# Designing a minibinder for the MmcQ/YjbR family DNA-binding protein of Betaproteobacteria bacterium

Target sequence: MTDYASLVANLHAAGASVKPGKEVDQPFFSVTGKMIEVHGEDVQVFQYPSAAAADAQAAQISPSGTTVGTTKIHWVGPPHFFKTGSLLVLYVGDTDKVLKALDAALGPQFAGM

Starting binder sequence: MLEVEIDEKLKKVTIYEDGKIIDQYFFKKIKYNIIKDILNIWLINEYEGDPDEEIFQYKLKKR

The predicted pose of the binder on its target:
Amino acid sequence: MTDYASLVANLHAAGASVKPGKEVDQPFFSVTGKMIEVHGEDVQVFQYPSAAAADAQAAQISPSGTTVGTTKIHWVGPPHFFKTGSLLVLYVGDTDKVLKALDAALGPQFAGM
Amino acid sequence: MLEVEIDEKLKKVTIYEDGKIIDQYFFKKIKYNIIKDILNIWLINEYEGDPDEEIFQYKLKKR
């Protein structure tokens, strides 16, 4: 499971409405991400060159999601981090149907609130 | 309405909400961007011995 298109397909299969969005740059991640709208809310998708690269990035994220490496983040809402294969996915929010769709497509969040 | 004032002389950033100061920070380096409705302010403080970076997020109100 491996790329942006596969994630969108899996979200559709889970019954989520999905719209593509613009690129997103997070200073604490090493790749440029893509924004998608899942049930009308923004979700950030970061594709790494390999699963090992995604795992290395994920290892820098604290369990609560309040630090990444040496950076402390004061989030506007609760963060949720998911990973599968070479993808790292970030959702900031608390809408249950978004969280359920992401859980179904990606598995349980590995970090965040 | 959220407003940001950056004073490069004093190296100070001030965040206003509805005309009131809600936060102020000093910095050595500052960056910011807006992603959709979220303002991200990156403060980079490279002090001897303990460099740190902090990101503060604010939600912009829609009109």

All structures and changes in binding described here are computed predictions, not measurements.

## Trial 1: p.Asn40Gln

What happens when an amide side chain on the binder's fourth strand grows by one methylene group?

Result: Predicted binding is stronger. Asn40 makes no lasting contact with the target, whereas Gln40 hydrogen-bonds to target Gln26. The extra length probably brings the amide within reach of a partner. The replacement is kept.

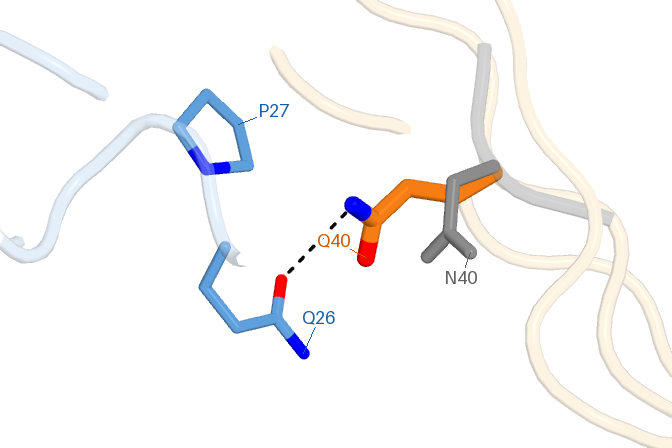
The p.Asn40Gln site with target Gln26 and Pro27, showing the old side chain in gray, the new one in orange and target residues in blue. Here and below, any dashes link polar atoms that lie close in one sampled model; the text follows the consensus of the predictions, so the two can differ.

## Trial 2: p.Trp42Arg

Further along that strand, how does arginine compare with tryptophan?

Result: Predicted affinity rises over the best design so far, and Arg42 is carried forward. Both side chains rest against target Pro27, so that contact does not require an aromatic ring. Elsewhere, binder Asp52 gains a hydrogen bond to target Thr70, while binder Glu53 loses one to target Thr71. This exchange does not clearly explain the gain.

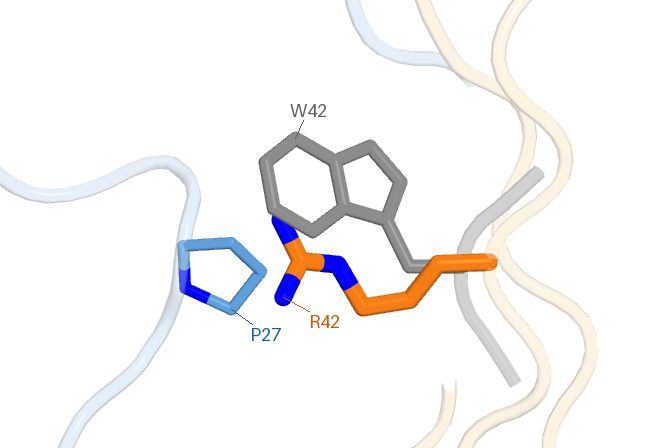
The p.Trp42Arg site with target Pro27.

## Trial 3: p.Glu54Tyr

The binder's fifth strand carries a glutamate at position 54. What does tyrosine do in its place?

Result: The replacement is predicted to be damaging. Glu54 lies against target Lys72 and His74 and hydrogen-bonds to the histidine, but Tyr54 keeps only the lysine contact. A carboxylate seems better suited to bridging these neighbours, one positively charged and the other able to donate a hydrogen bond. Glu54 stays.

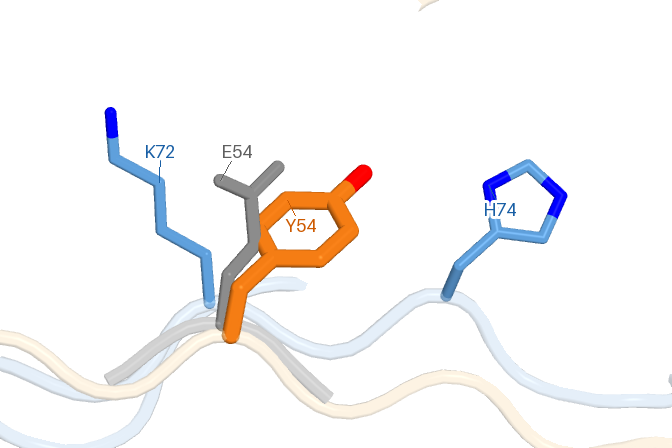
The p.Glu54Tyr site with target Lys72 and His74.

## Trial 4: p.Ile55Glu

One position along, what follows from putting a charge in place of a hydrophobic side chain?

Result: Predicted affinity falls, so Ile55 remains. Isoleucine nestles against target Phe28, Thr71 and Ile73. Glutamate preserves the backbone hydrogen bonds to target Lys72 and His74 but loses the Thr71 contact, and binder Asp52 no longer rests on target Thr70.

New hydrogen bonds, from binder Asn33 to the backbone of target Asp25 and from binder Glu53 to target Thr71, do not compensate. The likely cost is stripping water from a carboxylate to set it beside greasy side chains.

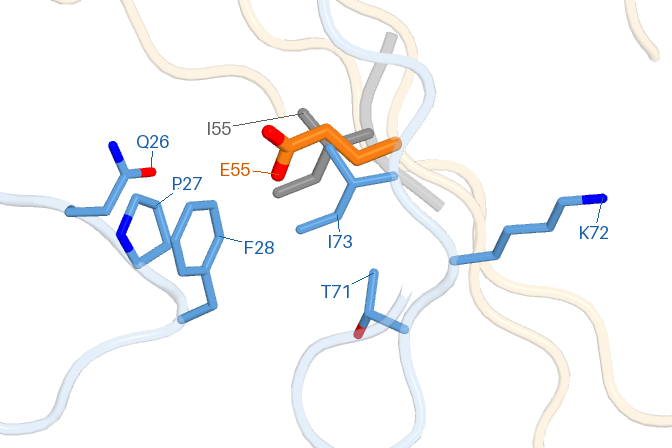
The p.Ile55Glu site with target Pro27, Phe28, Thr71, Lys72 and Ile73.

## Trial 5: p.Asp52Leu

In the binder loop before the fifth strand, what is the effect of exchanging aspartate for leucine?

Result: Predicted binding is essentially unchanged. Asp52 touches target Thr70 and hydrogen-bonds to it, including backbone to backbone. Leu52 holds no persistent contact, and binder Pro51 also leaves target Lys72. These loop contacts apparently contribute little on balance. The best design so far keeps Asp52.

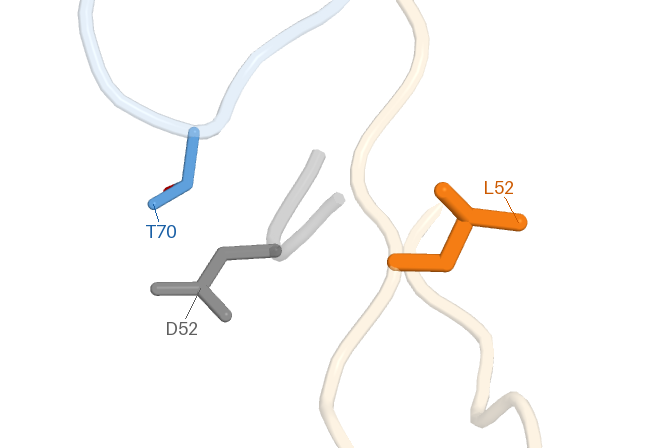
The p.Asp52Leu site with target Thr70.

## Trial 6: p.Ile38Gln

Back on the binder's fourth strand, how does a polar amide fare in place of isoleucine?

Result: Predicted binding is much weaker, and the replacement is dropped. Both residues touch target Val76, so the contacts alone do not explain the loss. Valine's side chain offers an amide no hydrogen-bonding partner, and a branched hydrocarbon is plausibly the better match.

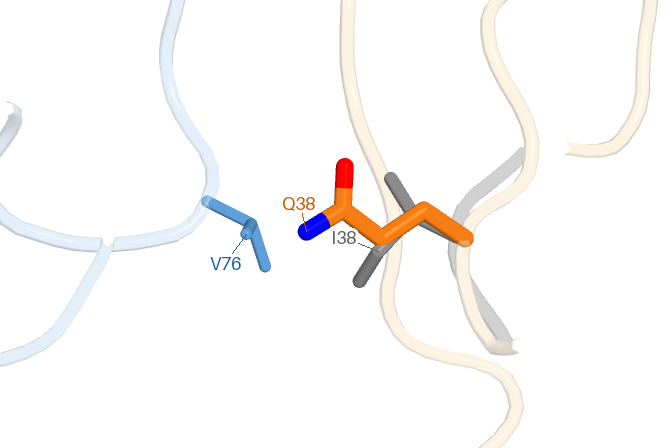
The p.Ile38Gln site with target Val76.

## Trial 7: p.Pro51Ala + p.Gln57Val

What comes of changing a binder loop proline and a fifth-strand glutamine together?

Result: The pair is predicted to be damaging, and neither replacement is kept. Pro51 leans on target Lys72, while Ala51 only grazes Lys72 and Thr70. Val57 retains the backbone pairing with target His74 and the contacts with Trp75 and Val76, and also rests against His74. However, it cannot make Gln57's side-chain hydrogen bond to the Val76 backbone. Either loss could be responsible.

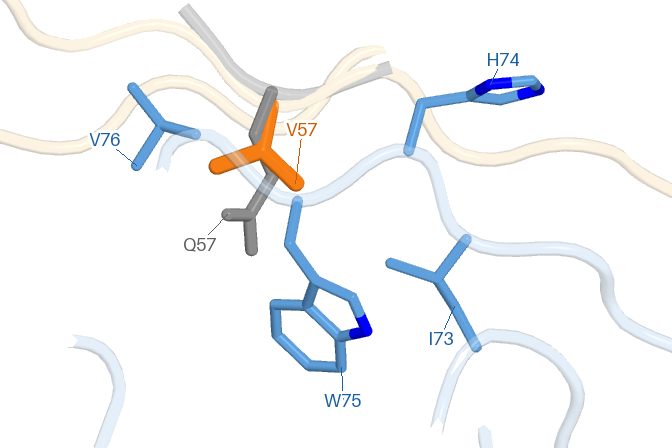
The p.Gln57Val site with target Ile73, His74, Trp75 and Val76.

## Trial 8: p.Ile35Arg

On the binder's third strand, what happens when isoleucine gives way to arginine?

Result: Predicted affinity falls sharply. Ile35 sits against target Val24, whereas Arg35 merely brushes Val24 and Met35. Binder Gln40 also loses its hydrogen bond to target Gln26. A long, charged side chain probably fits this nonpolar patch poorly and may unsettle its neighbours. Ile35 is retained.

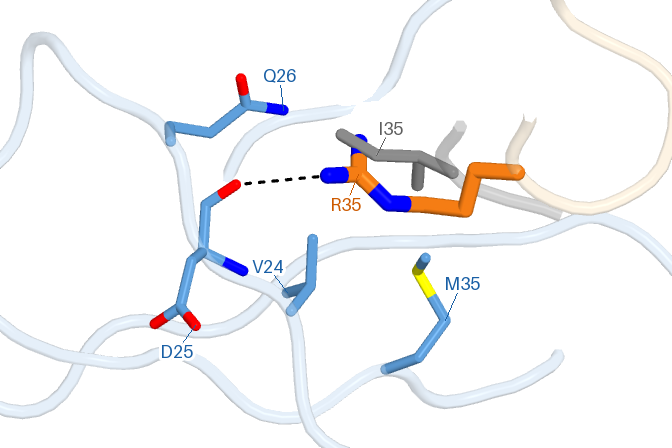
The p.Ile35Arg site with target Val24, Asp25, Gln26 and Met35.

## Trial 9: p.Glu54Lys

Returning to binder position 54, what does reversing the charge do?

Result: Predicted binding is weaker, and Glu54 again stays. Lys54 loses the hydrogen bond and contact with target His74 and hardly reaches target Lys72. Binder Pro51 also separates from Lys72, and binder Asp52 loses its hydrogen bonds to target Thr70. Repulsion between the lysines may contribute, but uncharged tyrosine also lowers predicted affinity, which points to the missing carboxylate as the shared cause.

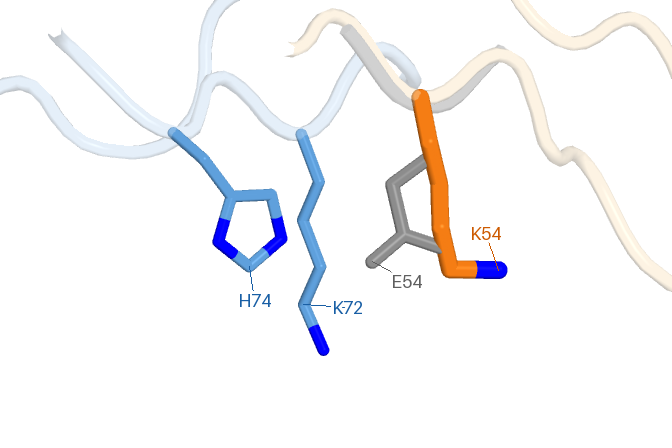
The p.Glu54Lys site with target Lys72 and His74.

## Trial 10: p.Ile35Val + p.Ile38Met

How do the binder's positions 35 and 38 respond when both change shape but remain hydrophobic?

Result: Predicted affinity falls, so both isoleucines are kept. The shorter Val35 trades a firm contact with target Val24 for glancing ones with Val24, Asp25, Gln26, Met35 and Gln44. Met38 still touches target Val76. Neither replacement is tested alone, but the pair suggests that fit matters as well as hydrophobicity in at least one of these places.

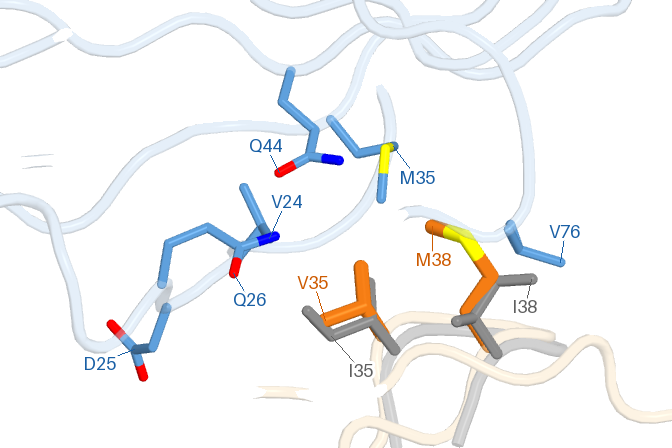
The p.Ile35Val + p.Ile38Met sites with target Val24, Asp25, Gln26, Met35, Gln44 and Val76.

## Trial 11: p.Glu53Leu

At the start of the binder's fifth strand, what does leucine do in place of glutamate?

Result: The replacement is predicted to be tolerated, with no clear gain, and is not adopted. Leu53 keeps the contact with target Thr71 and the backbone pairing with Lys72. It adds a contact with target Pro27 but loses the backbone bond to Thr70. Further along, binder Gln57 alters its hydrogen bonding to target His74 and loses both its Trp75 contact and its bond to the Val76 backbone. Gains and losses may roughly cancel.

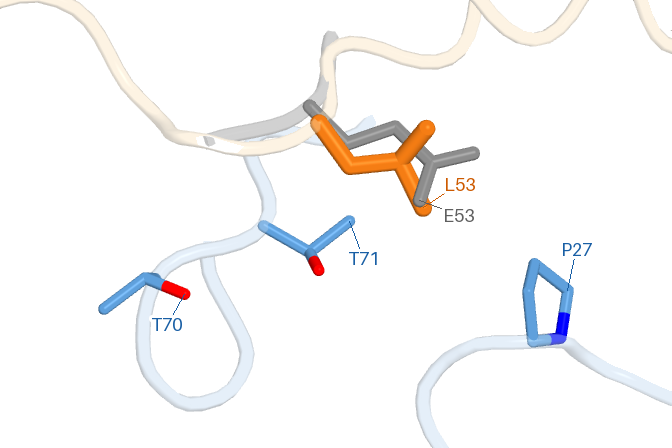
The p.Glu53Leu site with target Pro27, Thr70 and Thr71.

## Trial 12: p.Phe56Tyr

Does adding a hydroxyl to the aromatic ring at binder position 56 make a difference?

Result: Predicted affinity holds about level. Either ring lies against target His74, and the hydroxyl finds no hydrogen-bonding partner on the target. The shared ring presumably supplies the useful contact. Phe56 remains.

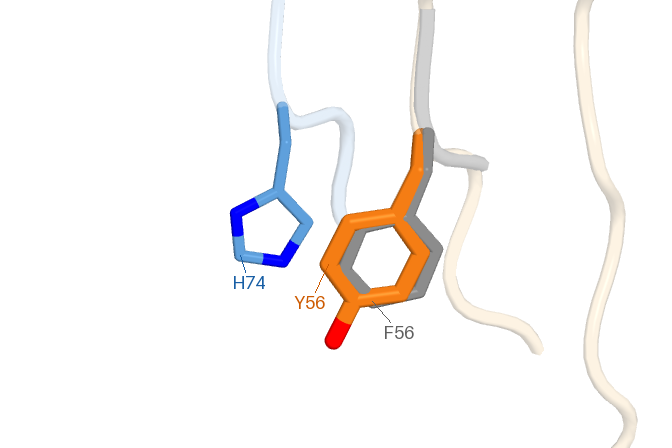
The p.Phe56Tyr site with target His74.

## Trial 13: p.Asn33Gln + p.Pro51Ile

What happens when a longer amide on the binder's third strand is combined with isoleucine in place of the loop proline?

Result: The combination is predicted to be advantageous and becomes the best design so far. Asn33 only skims target Asp25, but Gln33 hydrogen-bonds to its backbone. Binder Ile35 also gains a contact with target Met35.

Meanwhile, Ile51 gives up proline's contact with target Lys72 without settling elsewhere, and binder Asp52 lets go of target Thr70. Glutamine's longer reach is a plausible source of the gain, but the two replacements cannot be credited separately.

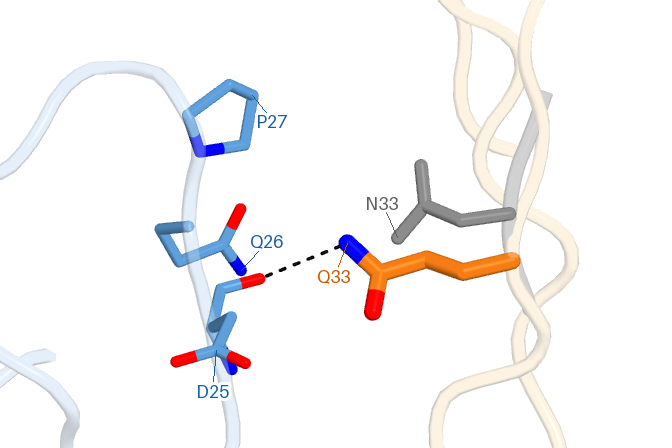
The p.Asn33Gln site with target Asp25, Gln26 and Pro27.

## Trial 14: p.Tyr58Leu

Further along the binder's fifth strand, how does leucine compare with tyrosine?

Result: Predicted binding is far weaker, and Tyr58 stays. Both residues make only marginal contact with target Val76, so the interface contacts do not account for this. Tyrosine might support the binder's own fold or hold the strand in position.

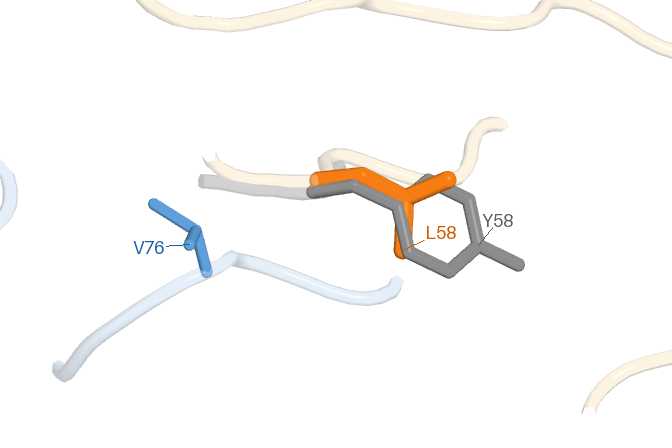
The p.Tyr58Leu site with target Val76.

## Trial 15: p.Glu53Asp

What follows from shortening the side chain at binder position 53 while keeping its charge?

Result: Predicted binding is about the same, so Glu53 is retained. Asp53 keeps the contact with target Thr71 and the backbone pairing with Lys72, and adds a hydrogen bond to Thr71. With leucine also tolerated, this position seems to depend more on its backbone than on a particular side chain.

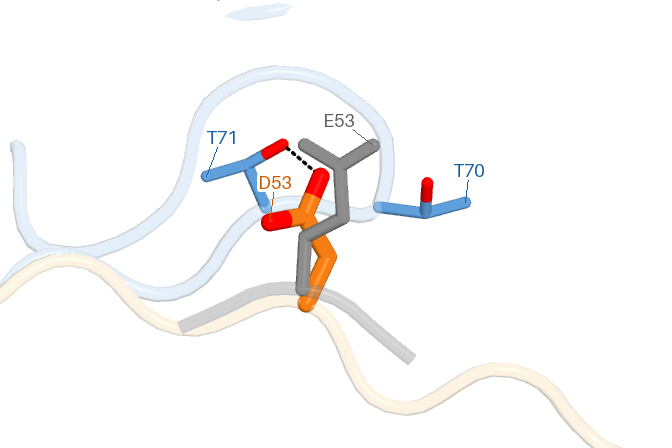
The p.Glu53Asp site with target Thr70 and Thr71.

## Trial 16: p.Lys59His

At binder position 59, also on the fifth strand, what is the effect of exchanging lysine for histidine?

Result: Predicted affinity rises, and the replacement is kept. Lys59 scarcely meets target Val76, whereas His59 settles against it. A compact, largely uncharged ring probably covers valine better than a flexible, charged chain does. Binder Ile51 also comes to rest on target Thr70 and Lys72, and binder Asp52 regains its backbone bond to Thr70, so the benefit may not all be local.

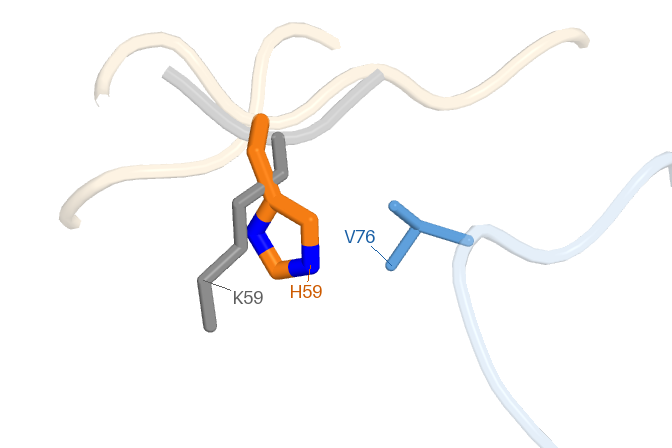
The p.Lys59His site with target Val76.

## What this target wants from a binder

The best design overall carries p.Asn33Gln + p.Asn40Gln + p.Trp42Arg + p.Pro51Ile + p.Lys59His. Its predicted binding is much stronger than that of the starting design, and its interface is modelled with confidence.

Final binder sequence: MLEVEIDEKLKKVTIYEDGKIIDQYFFKKIKYQIIKDILQIRLINEYEGDIDEEIFQYHLKKR

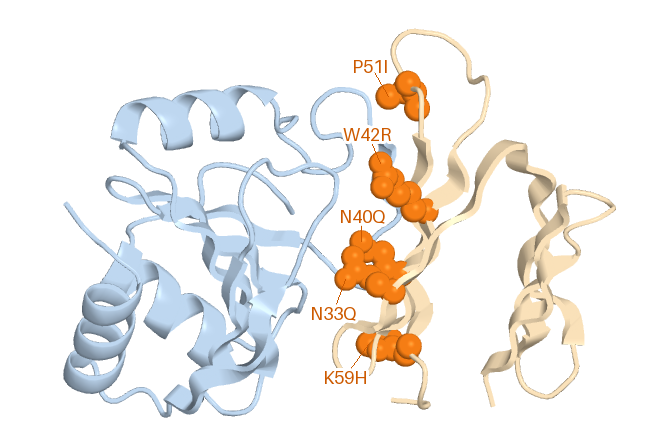
The whole final complex, with the target in pale blue, the binder in pale orange and side chains that differ from the start as orange spheres.

The predictions favor a binder whose fifth strand pairs, backbone to backbone, with the target strand at Lys72 and His74. Around this pairing they favor well-fitted hydrophobic side chains: binder Ile55 against target Pro27, Phe28, Thr71 and Ile73, binder Ile35 against target Val24 and Met35, and binder Ile38 against target Val76, which binder His59 also covers.

Polar groups are favored where they reach a partner. Binder Glu54 bonds to target His74 and binder Gln40 to target Gln26. Binder Gln33 and Gln57 bond to the target backbone at Asp25 and Val76, though neither is tested alone. Binder Lys36 forms salt bridges with target Glu37 and Asp42, but its importance is untested.

On the binder, arginine is preferred to tryptophan at position 42, either tested aromatic ring serves at 56, and positions 52 and 53 allow some freedom. The predictions argue against charge at 35 or 55, an amide at 38, tyrosine or lysine at 54, and leucine in place of Tyr58, even though that tyrosine makes little contact with the target.